A binder for this site on the hydrolase in the agr operon (ORF 5) of Campylobacter sputorum had to cover a largely helical surface on which acidic and basic side chains lay among aliphatic and aromatic ones. Covering the nonpolar groups meant stripping water from their charged neighbours, which would then need new polar partners. A script made changes to a 116-residue nanobody, and each variant was compared with the incumbent, the best design up to that point. Nothing was tested at the bench, so all structures and effects on binding are a model's predictions.

Target sequence: MKKLRICIIQTDIIMGKSDKNYHNIVNKMQDAMNVKPDVIVLPETLNLGFFPKENLYNLADKNGEKSKEIFGEFAKKYSVNIVAGSVINLKNNKIYNTNYSFDRNGNVINEYDKIHLFTPSKEHNYFENGDKISYFYIDGIKCSCFICYDLRFPEIFRIAALNGVSIVFLPAQWPLSRKNHLQTLIKARAIENQIFICSSCACGGVYGGILSGHSMLVNPLGEELMSFDEKENIQSCDINLDEILATKEKMNILNDIKFKIYDSFLP

Starting nanobody: QVQLVESGGGLVQPRGSLRLSCAASGFTVSKSWMSWYRQAPGKEREMVSTIRGRGGSTNYSDSVKGRFTISRDNAKNTVYLHMNSLKPEDTAVYYCNAISPEGAPWGQGTQVTVSS

Predicted starting complex, target first:
């Protein structure tokens, strides 16, 4: 399996309005099926936006049941993989920012809780951080999903690459004012780890600012295969996974890592 | 083409009962997230009740809990809202909503009026 058609849905997410957000997203996923994608990629906190601070316990998904039902049934009906962004999610009386991903049979193939909570927005006061990196397979291709602020932490991307991940998906609600950081870091993570990175960013206005949009798909050389502006859009493109092997045959960055040396200087 | 058609609204006395129906076409209710909403004059549309496709578990807003029951008939592809102990405050247009793989339609609504 050497090719994959990726479809990114960049959309506005309405703060606190779970049913309206699912309504909008399902209709856009229907439109996305016109190009017969292998995987659909959705943005961070797609149920509630990022994030309502009032009544969060009652608004949150419960053990991902709504995400699992809606996207699981869609994935099964259309035989499409889904990286379902993330949802604000109540599990064991704690709130998480959770990615669920689905295979073509509607099975849940990933459950990842955002490890690095965004402290400037006080996310860490309302949410629990995850404590696991997870891997999943889309059509035999090994993947990981990290969420938004996780992008600023190169360590987890390097760990994923060392574990044979070919594609990292990055759902996000990133501020427009820091668009240059988003774009620079995505390219750096792809280049230094010789992997594909696919971000699906929300767009539109939120309390106190504007979300970036600027979803992006980059290859192992940091080249943009898909590039969005600030507006709602749906784009797809075919990627060729052979590019990872070809890049590594010319320069295998991961084989040159000197962890023993690095560890000797860590505080 | 996905469609929802509500029926069963009308004028009812306080403490009376009414059953609303929501007939679905173009998709399967047992595989969908089905909900009833209502909109009173001058107010925003609010969730009343939800029934999950998988497992059929239900949820209710606090204002109707204990008085209203959502149910479905999979053979007729129809969702019901059984309304008991009706109050004037329940006067609203009631809407059916679905979120399904085939689409996410709203019905046109059915009027429920509880006389004073």
């Amino acid at each position: 399996m050497k090719k994959l058609r990726i479809c990114i849905i960049q959309t506005d997410i309405i703060m606190g309005k779970s049913d309206k957000n699912y309504h909008n997203i399902v209709n856009k996923m229907q439109d996305a099926m016109n190009v017969k994608p292998d995987v659909i990629v959705l943005p961070e906190t797609l149920n509630l936006g990022f994030f309502p601070k009032e009544n969060l316990y009652n608004l949150a998904d419960k053990n991902g049941e709504k995400s699992k039902e809606i996207f699981g049934e869609f994935a099964k009906k259309y035989s499409v993989n889904i990286v379902a962004g993330s949802v604000i999610n109540l599990k064991n009386n704690k709130i998480y920012n959770t990615n669920y991903s689905f295979d073509r049979n509607g099975n849940v193939i990933n459950e990842y809780d955002k490890i690095h909570l965004f402290t400037p927005s006080k996310e860490h006061n309302y949410f629990e951080n995850g404590d696991k990196i997870s891997y999943f397979y889309i059509d035999g291709i090994k993947c990981s999903c990290f969420i938004c602020y996780d992008l600023r932490f190169p360590e987890i991307f390097r760990i994923a690459a060392l574990n044979g991940v070919s594609i990292v998906f990055l759902p996000a609600q990133w501020p427009l004012s820091r668009k240059n950081h988003l774009q620079t870091l995505i390219k750096a993570r792809a280049i230094e780890n010789q992997i594909f990175i696919c971000s699906s960013c929300a767009c539109g206005g939120v309390y106190g600012g504007i979300l970036s949009g600027h979803s992006m798909l980059v290859n192992p050389l940091g080249e943009e295969l898909m590039s969005f502006d600030e507006k709602e859009n749906i784009q797809s493109c075919d990627i060729n996974l052979d590019e990872i092997l070809a890049t590594k045959e010319k320069m295998n960055i991961l084989n040159d890592i000197k962890f023993k040396i690095y560890d000797s200087f860590l505080p | 083409q996905v469609q929802l058609v509500e029926s069963g609204g009308g004028l009812v006395q306080p403490r009376g009962s009414l059953r609303l129906s929501c007939a679905a076409s173009g998709f399967t209710v047992s595989k969908s997230w089905m909900s009833w909403y209502r909109q009173a004059p001058g107010k925003e549309r609010e969730m009343v009740s939800t029934i999950r496709g998988r497992g059929g578990s239900t949820n209710y807003s606090d204002s109707v809990k204990g008085r209203f029951t959502i149910s479905r008939d999979n053979a007729k592809n129809t969702v019901y809202l059984h309304m008991n102990s009706l109050k004037p405050e329940d006067t609203a247009v009631y809407y059916c909503n679905a979120i399904s793989p085939e689409g996410a339609p709203w019905g046109q609504g059915t009027q429920v009026t509880v006389s004073s």

Residues are numbered sequentially along each chain, without an antibody numbering scheme. In the starting model, the nanobody's CDR1 laid W33 across the target's E65, K66, E69 and I70. In CDR2, R52 formed salt bridges with target E65 and E69, and the backbone of G53 and R54 hydrogen-bonded to E69. CDR3 set I99 against target Y22, V26 and I70, and P101 against E73, F74 and K77, while its E102 paired with that lysine. Framework residue Y37 hydrogen-bonded to target D19.

The first variant, combining G53E, R54M and P101I, was a far poorer predicted binder. It could not be placed reliably on the target, so its new contacts were unknown. G53E put a carboxylate where the backbone had bonded to target E69, and R54M removed a nearby positive charge, plausibly making CDR2 less suited to an acidic patch. P101I replaced a proline whose backbone had bonded to target Q30 and Y78.

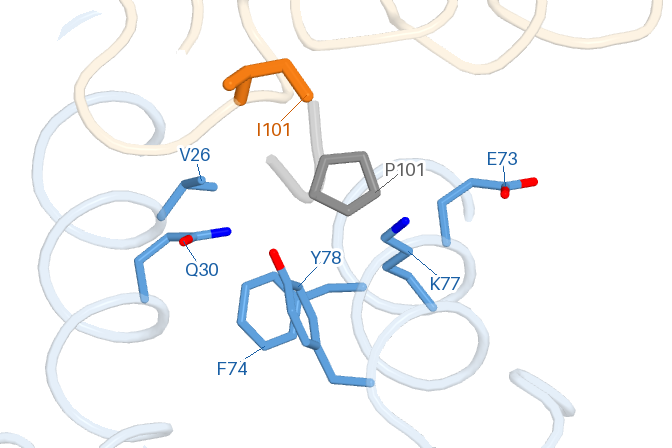
P101I laid onto the earlier pose near target Q30, F74 and Y78, with the old side chain gray, the new one orange and target residues blue. In every panel, a dashed line is a polar contact in that particular model; the description keeps to bonds found in a majority of the models.

Pairing R54Y with P101V was predicted to be strongly deleterious, and no dependable complex emerged. Valine is hydrophobic and close to proline in size, but lacks the ring that restrains the backbone and may have shaped CDR3 against target F74. The loss of arginine near target E69 could also have contributed.

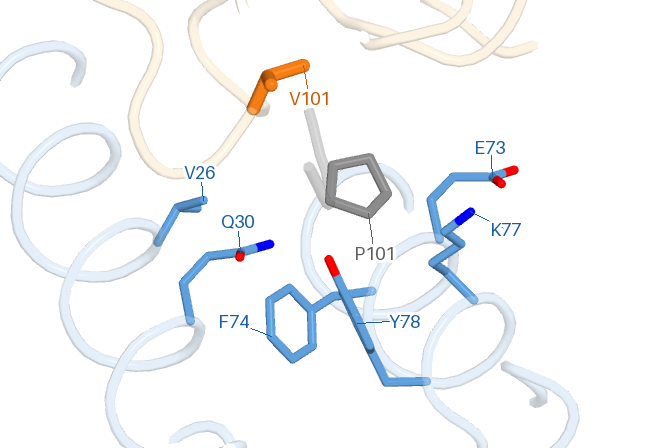
P101V superimposed on the earlier pose, beside target E73, F74 and K77.

N97L, P101V and P105E, all in CDR3, gave a much poorer predicted binder with no trustworthy placement. The binder's N97 and P105 had only grazed target H23, so the main contacts at stake belonged to P101. Removing two prolines may also have loosened the loop.

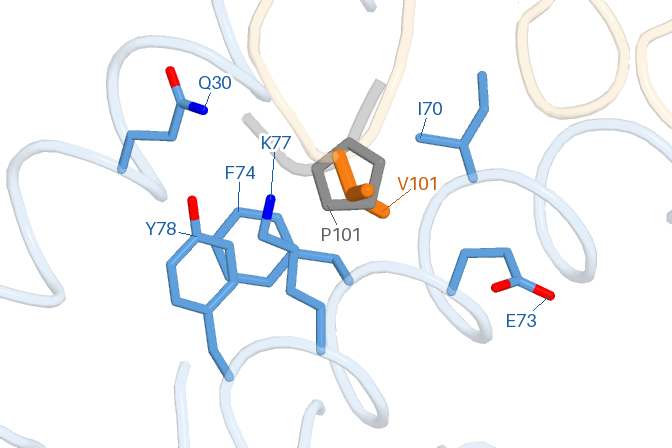
P101V with target Q30, F74 and Y78.

I99M, A104D and P105F were together predicted to be very harmful, leaving the binding geometry unresolved. Methionine offered a more flexible chain where isoleucine had met target Y22, V26 and I70. Aspartate brought a charge, costly to bury, where alanine had rested against target H23 and bonded to it through the backbone. Phenylalanine added bulk next door.

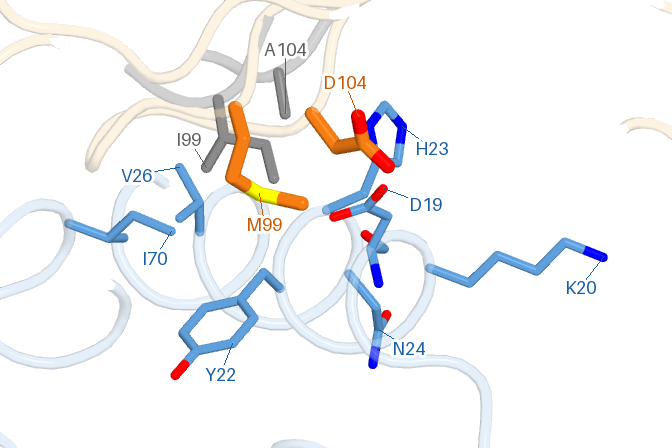
I99M and A104D overlaid on the earlier pose, near target Y22, H23, V26 and I70.

The variant carrying W33F, R54S and I99L was also a far poorer predicted binder, without a credible orientation. Phenylalanine has less surface than tryptophan to span target E65, K66, E69 and I70, and leucine branches at a different carbon from isoleucine. Both original residues had touched I70, suggesting that shape mattered there as well as hydrophobicity, although R54S removed a charge at the same time.

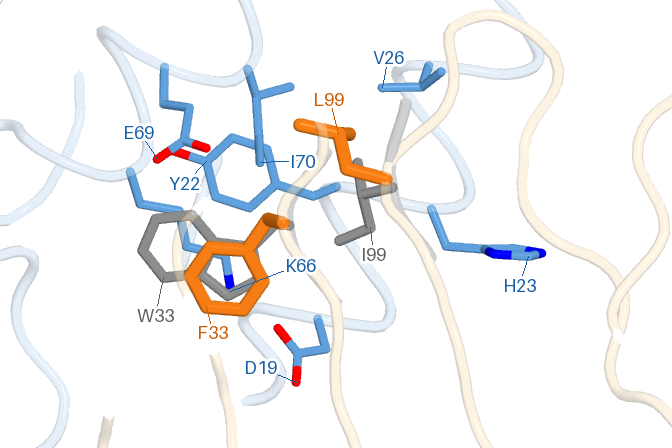
W33F and I99L mapped onto the earlier pose, with target V26, K66, E69 and I70.

For W33Y with P101S, the predicted effect was severely deleterious, and the complex remained uncertain. Tyrosine shortened the aromatic group over target K66 and I70, while serine offered little nonpolar surface where proline had met F74. Either could have weakened the packing.

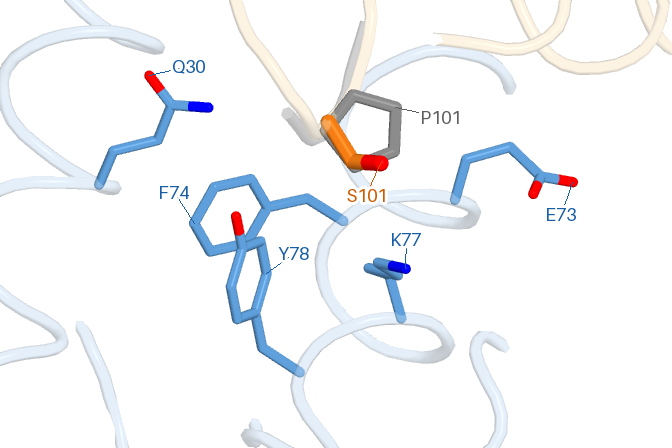
P101S beside target E73, F74, K77 and Y78.

I99D and E102D made a much poorer predicted binder whose position could not be established. The first put a carboxylate where isoleucine had contacted target V26 and I70, which offer it no polar partner. The second kept the charge that had paired with target K77 but shortened its reach by a methylene group.

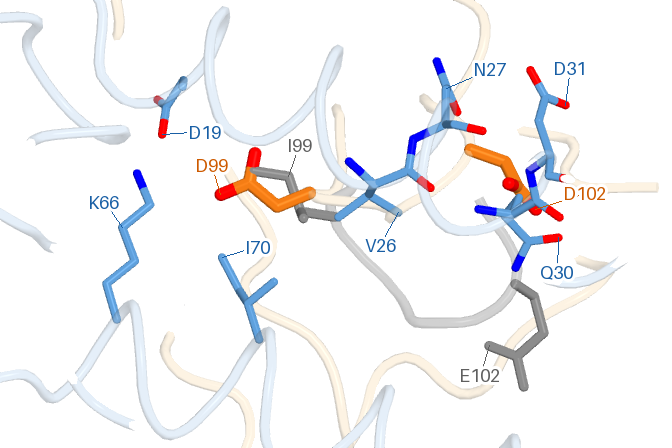
I99D and E102D laid onto the earlier pose, with target V26, Q30 and I70.

E102K with G103R was predicted to be highly harmful and yielded no reliable arrangement. Lysine reversed the charge facing target K77, presumably turning attraction into repulsion. Arginine added bulk and another positive charge where glycine had just brushed target V26, N27 and Q30.

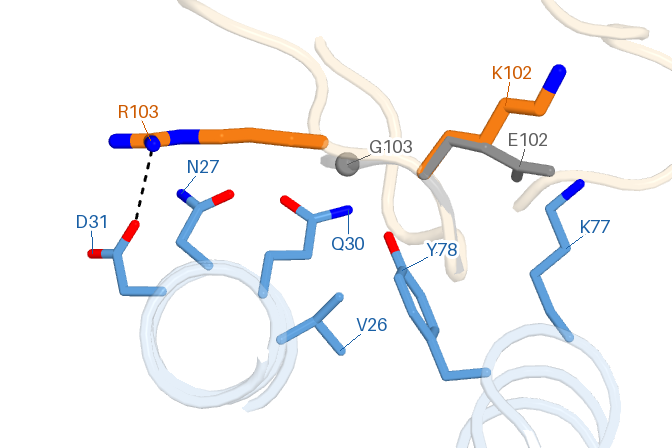
E102K and G103R near target N27, Q30 and K77.

The combination of K31R, S32Y and R52S was predicted to be beneficial and became the incumbent, so all three changes were carried forward. Where K31 had scarcely reached target E73, arginine formed a salt bridge, perhaps helped by its broad guanidinium group. Y32 touched target E69 and E73 only lightly. S52 gave up arginine's salt bridges with target E65 and E69, making a hydrogen bond to E65 instead.

Elsewhere, hydrogen bonds appeared from binder S35 to target D19, Y37 to H23 and S57 to E65, while binder A104 lost its hold on H23. A smaller residue at 52 may have let the nanobody settle differently, but the gain could not be assigned to any single change.

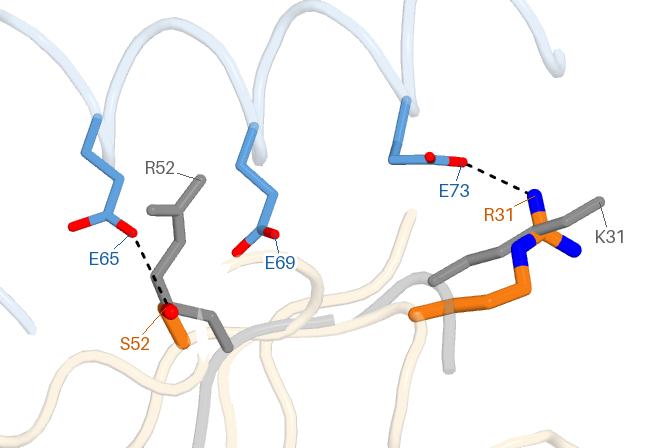
R52S and K31R with target E65, E69 and E73.

R54Y and N97M produced a far poorer predicted binder than this new incumbent. Y54 kept the backbone bond to target E69, lay against E69 and E73, and replaced arginine's salt bridge to E73 with a hydrogen bond. M97 extended the asparagine's contact with target H23 to D19. Binder A104 regained H23, but binder Y37 lost its hydrogen bonds to D19 and H23. The added packing apparently did not repay the lost polar interactions.

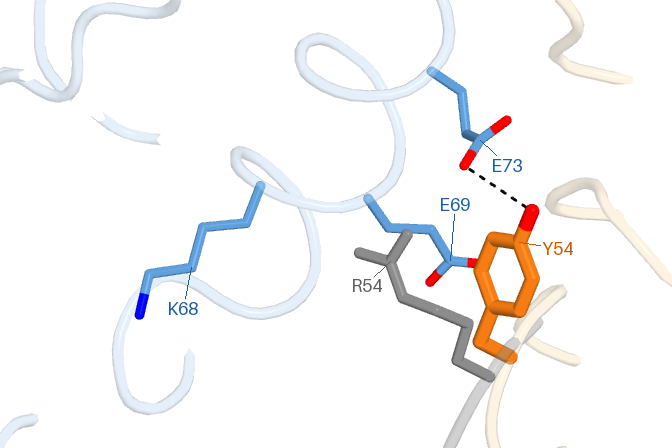
R54Y beside target K68, E69 and E73.

Introducing S52I, P101N and E102V was predicted to be very deleterious, with no convincing fit to the target. Isoleucine could not reproduce serine's hydrogen bond to target E65, nor valine the salt bridge to K77. Asparagine placed a polar amide where proline had lain against target F74 and Y78.

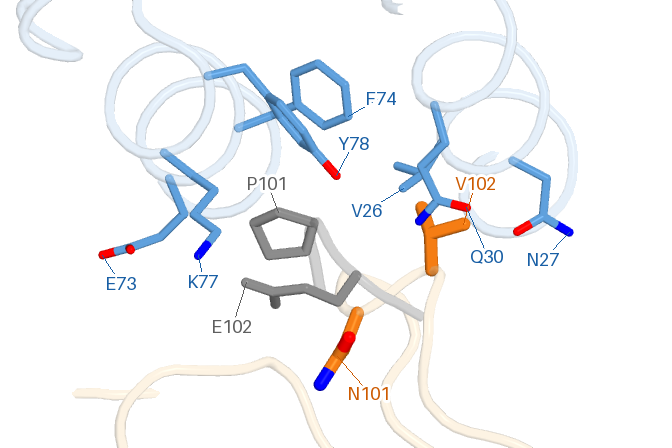
P101N and E102V superimposed on the earlier pose, near target F74, K77 and Y78.

With G55D and N97L, the nanobody was a much poorer predicted binder and its placement was indeterminate. G55 had made only marginal contact with target E65, but aspartate would bring a like charge close and restrict the CDR2 turn. Leucine removed the polar amide beside target H23. Either might have been responsible.

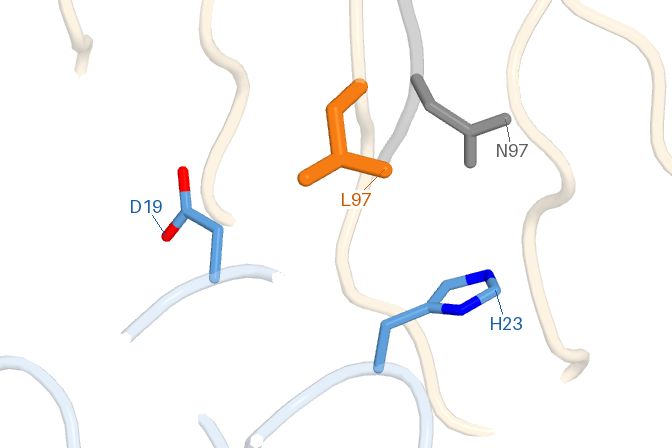
N97L with target D19 and H23.

W33H with P101N was predicted to do great harm, and no well-defined complex was obtained. In the incumbent, W33 both covered target I70 and its neighbours and hydrogen-bonded to E69. Histidine can donate a hydrogen bond, but its small ring probably could not fill both roles, and the proline against target F74 was lost as well.

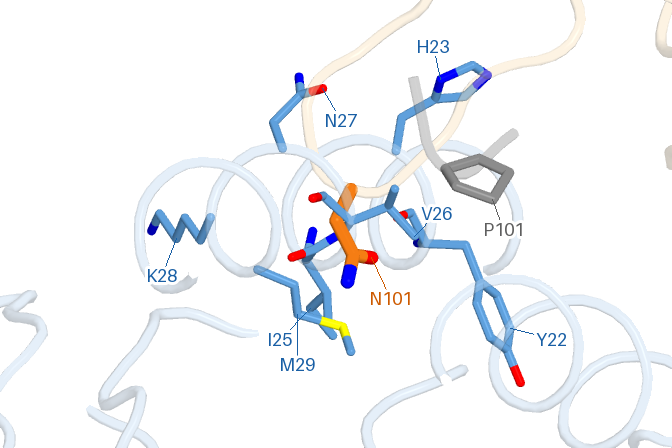
P101N overlaid on the earlier pose, with target Y22, H23, V26 and N27.

S52N, N97T and I99Y gave a far poorer predicted binder that could not be positioned with confidence. Tyrosine may have been too large for the space isoleucine occupied among target Y22, H23 and I70. Asparagine enlarged the side chain facing target E65, while threonine shortened the one against H23.

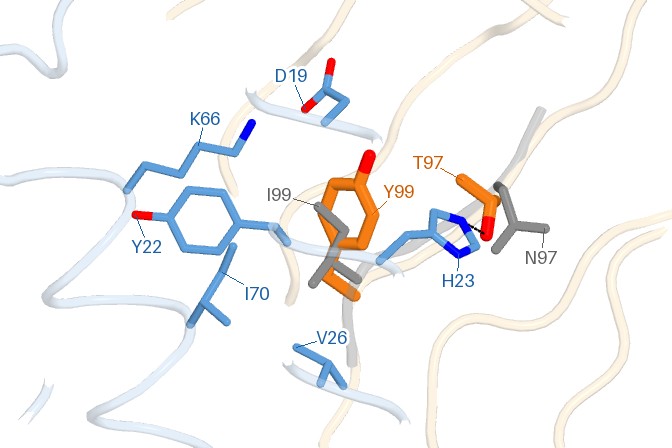
I99Y and N97T near target Y22, H23 and I70.

Y32S with W33Y was predicted to be deleterious. S32 made no persistent contact, where tyrosine had skimmed target E69 and E73. Y33 still covered target K66, E69 and I70, but lacked tryptophan's contact with E65 and its hydrogen bond to E69. Hydrogen bonds from binder S35 to target D19, Y37 to H23 and S52 to E65 also disappeared. New contacts from binder E44 to target K17, R54 to E73 and A104 to H23 apparently did not compensate.

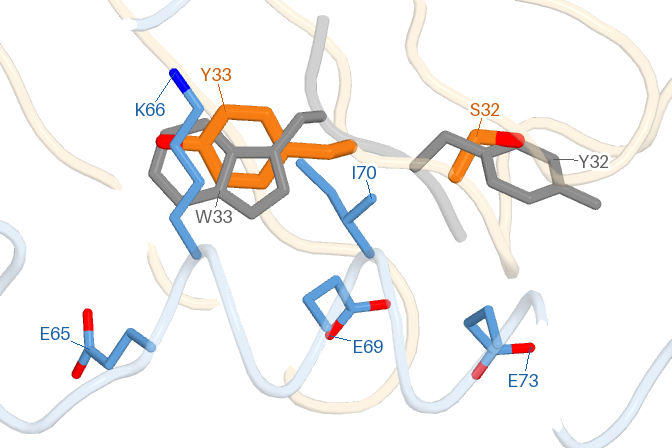
W33Y and Y32S with target E65, K66, E69 and I70.

S52G and S100R made a far better predicted binder, and both were retained in the new incumbent. Glycine surrendered serine's hydrogen bond and had only faint contact with target E65 and E69, yet the backbone of binder G56 and S57 now bonded to E65. Removing the side chain may have let CDR2 wrap around that carboxylate. Packing of binder N97 against target H23 and of I99 against Y22 was lost. R100, like the serine before it, hardly met target V26 and Q30, so the contacts did not explain any contribution it made.

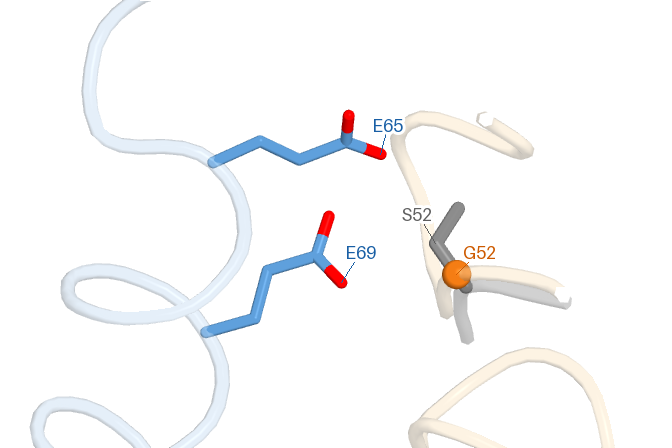
S52G beside target E65 and E69.

I99V with E102D was predicted to be strongly harmful, leaving no secure model of the complex. Each change removed just one carbon, from side chains that had reached target H23 and I70 in one case and K77 in the other. At least one of these positions therefore seemed sensitive to length.

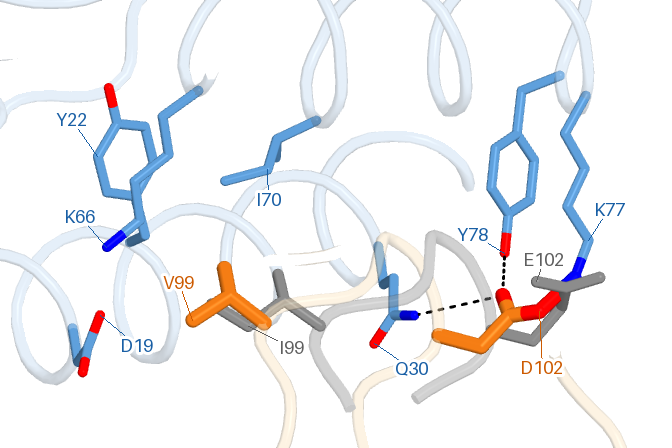
I99V and E102D laid onto the earlier pose, with target Y22, I70 and K77.

The best design overall differed from the start by K31R, S32Y, R52G and S100R. It was a far better predicted binder than the starting nanobody, with a confidently modelled interface.

Final nanobody: QVQLVESGGGLVQPRGSLRLSCAASGFTVSRYWMSWYRQAPGKEREMVSTIGGRGGSTNYSDSVKGRFTISRDNAKNTVYLHMNSLKPEDTAVYYCNAIRPEGAPWGQGTQVTVSS

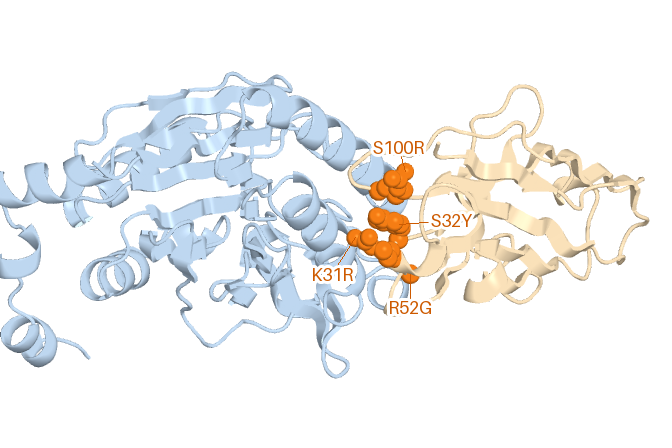
The final complex, with the target pale blue, the binder pale orange and side chains that differ from the start shown as orange spheres.

Because changes always came in groups, the preferences at individual positions remained inferences. Against the target's acidic E65 and E69, the predictions favored a small residue at binder position 52, with glycine in the best design, and hydrogen bonds from the CDR2 backbone at 53 to 57. Near target E73 they favored arginine at 31 and 54, with tyrosine alongside at 32. Target D19 and H23 were served by the hydroxyl groups of binder S35 and Y37, the latter reaching both.

The predictions also favored keeping the broad indole of binder W33 over target K66, E69 and I70, the branched I99 against H23 and I70, the ring of P101 against F74 and Y78, and the full length of E102 opposite K77. Every variant that altered one of these four was a poorer predicted binder, even when the replacement was conservative. The predictions likewise argued against adding acidic residues to CDR2, replacing binder N97, or trading polar interactions for extra packing.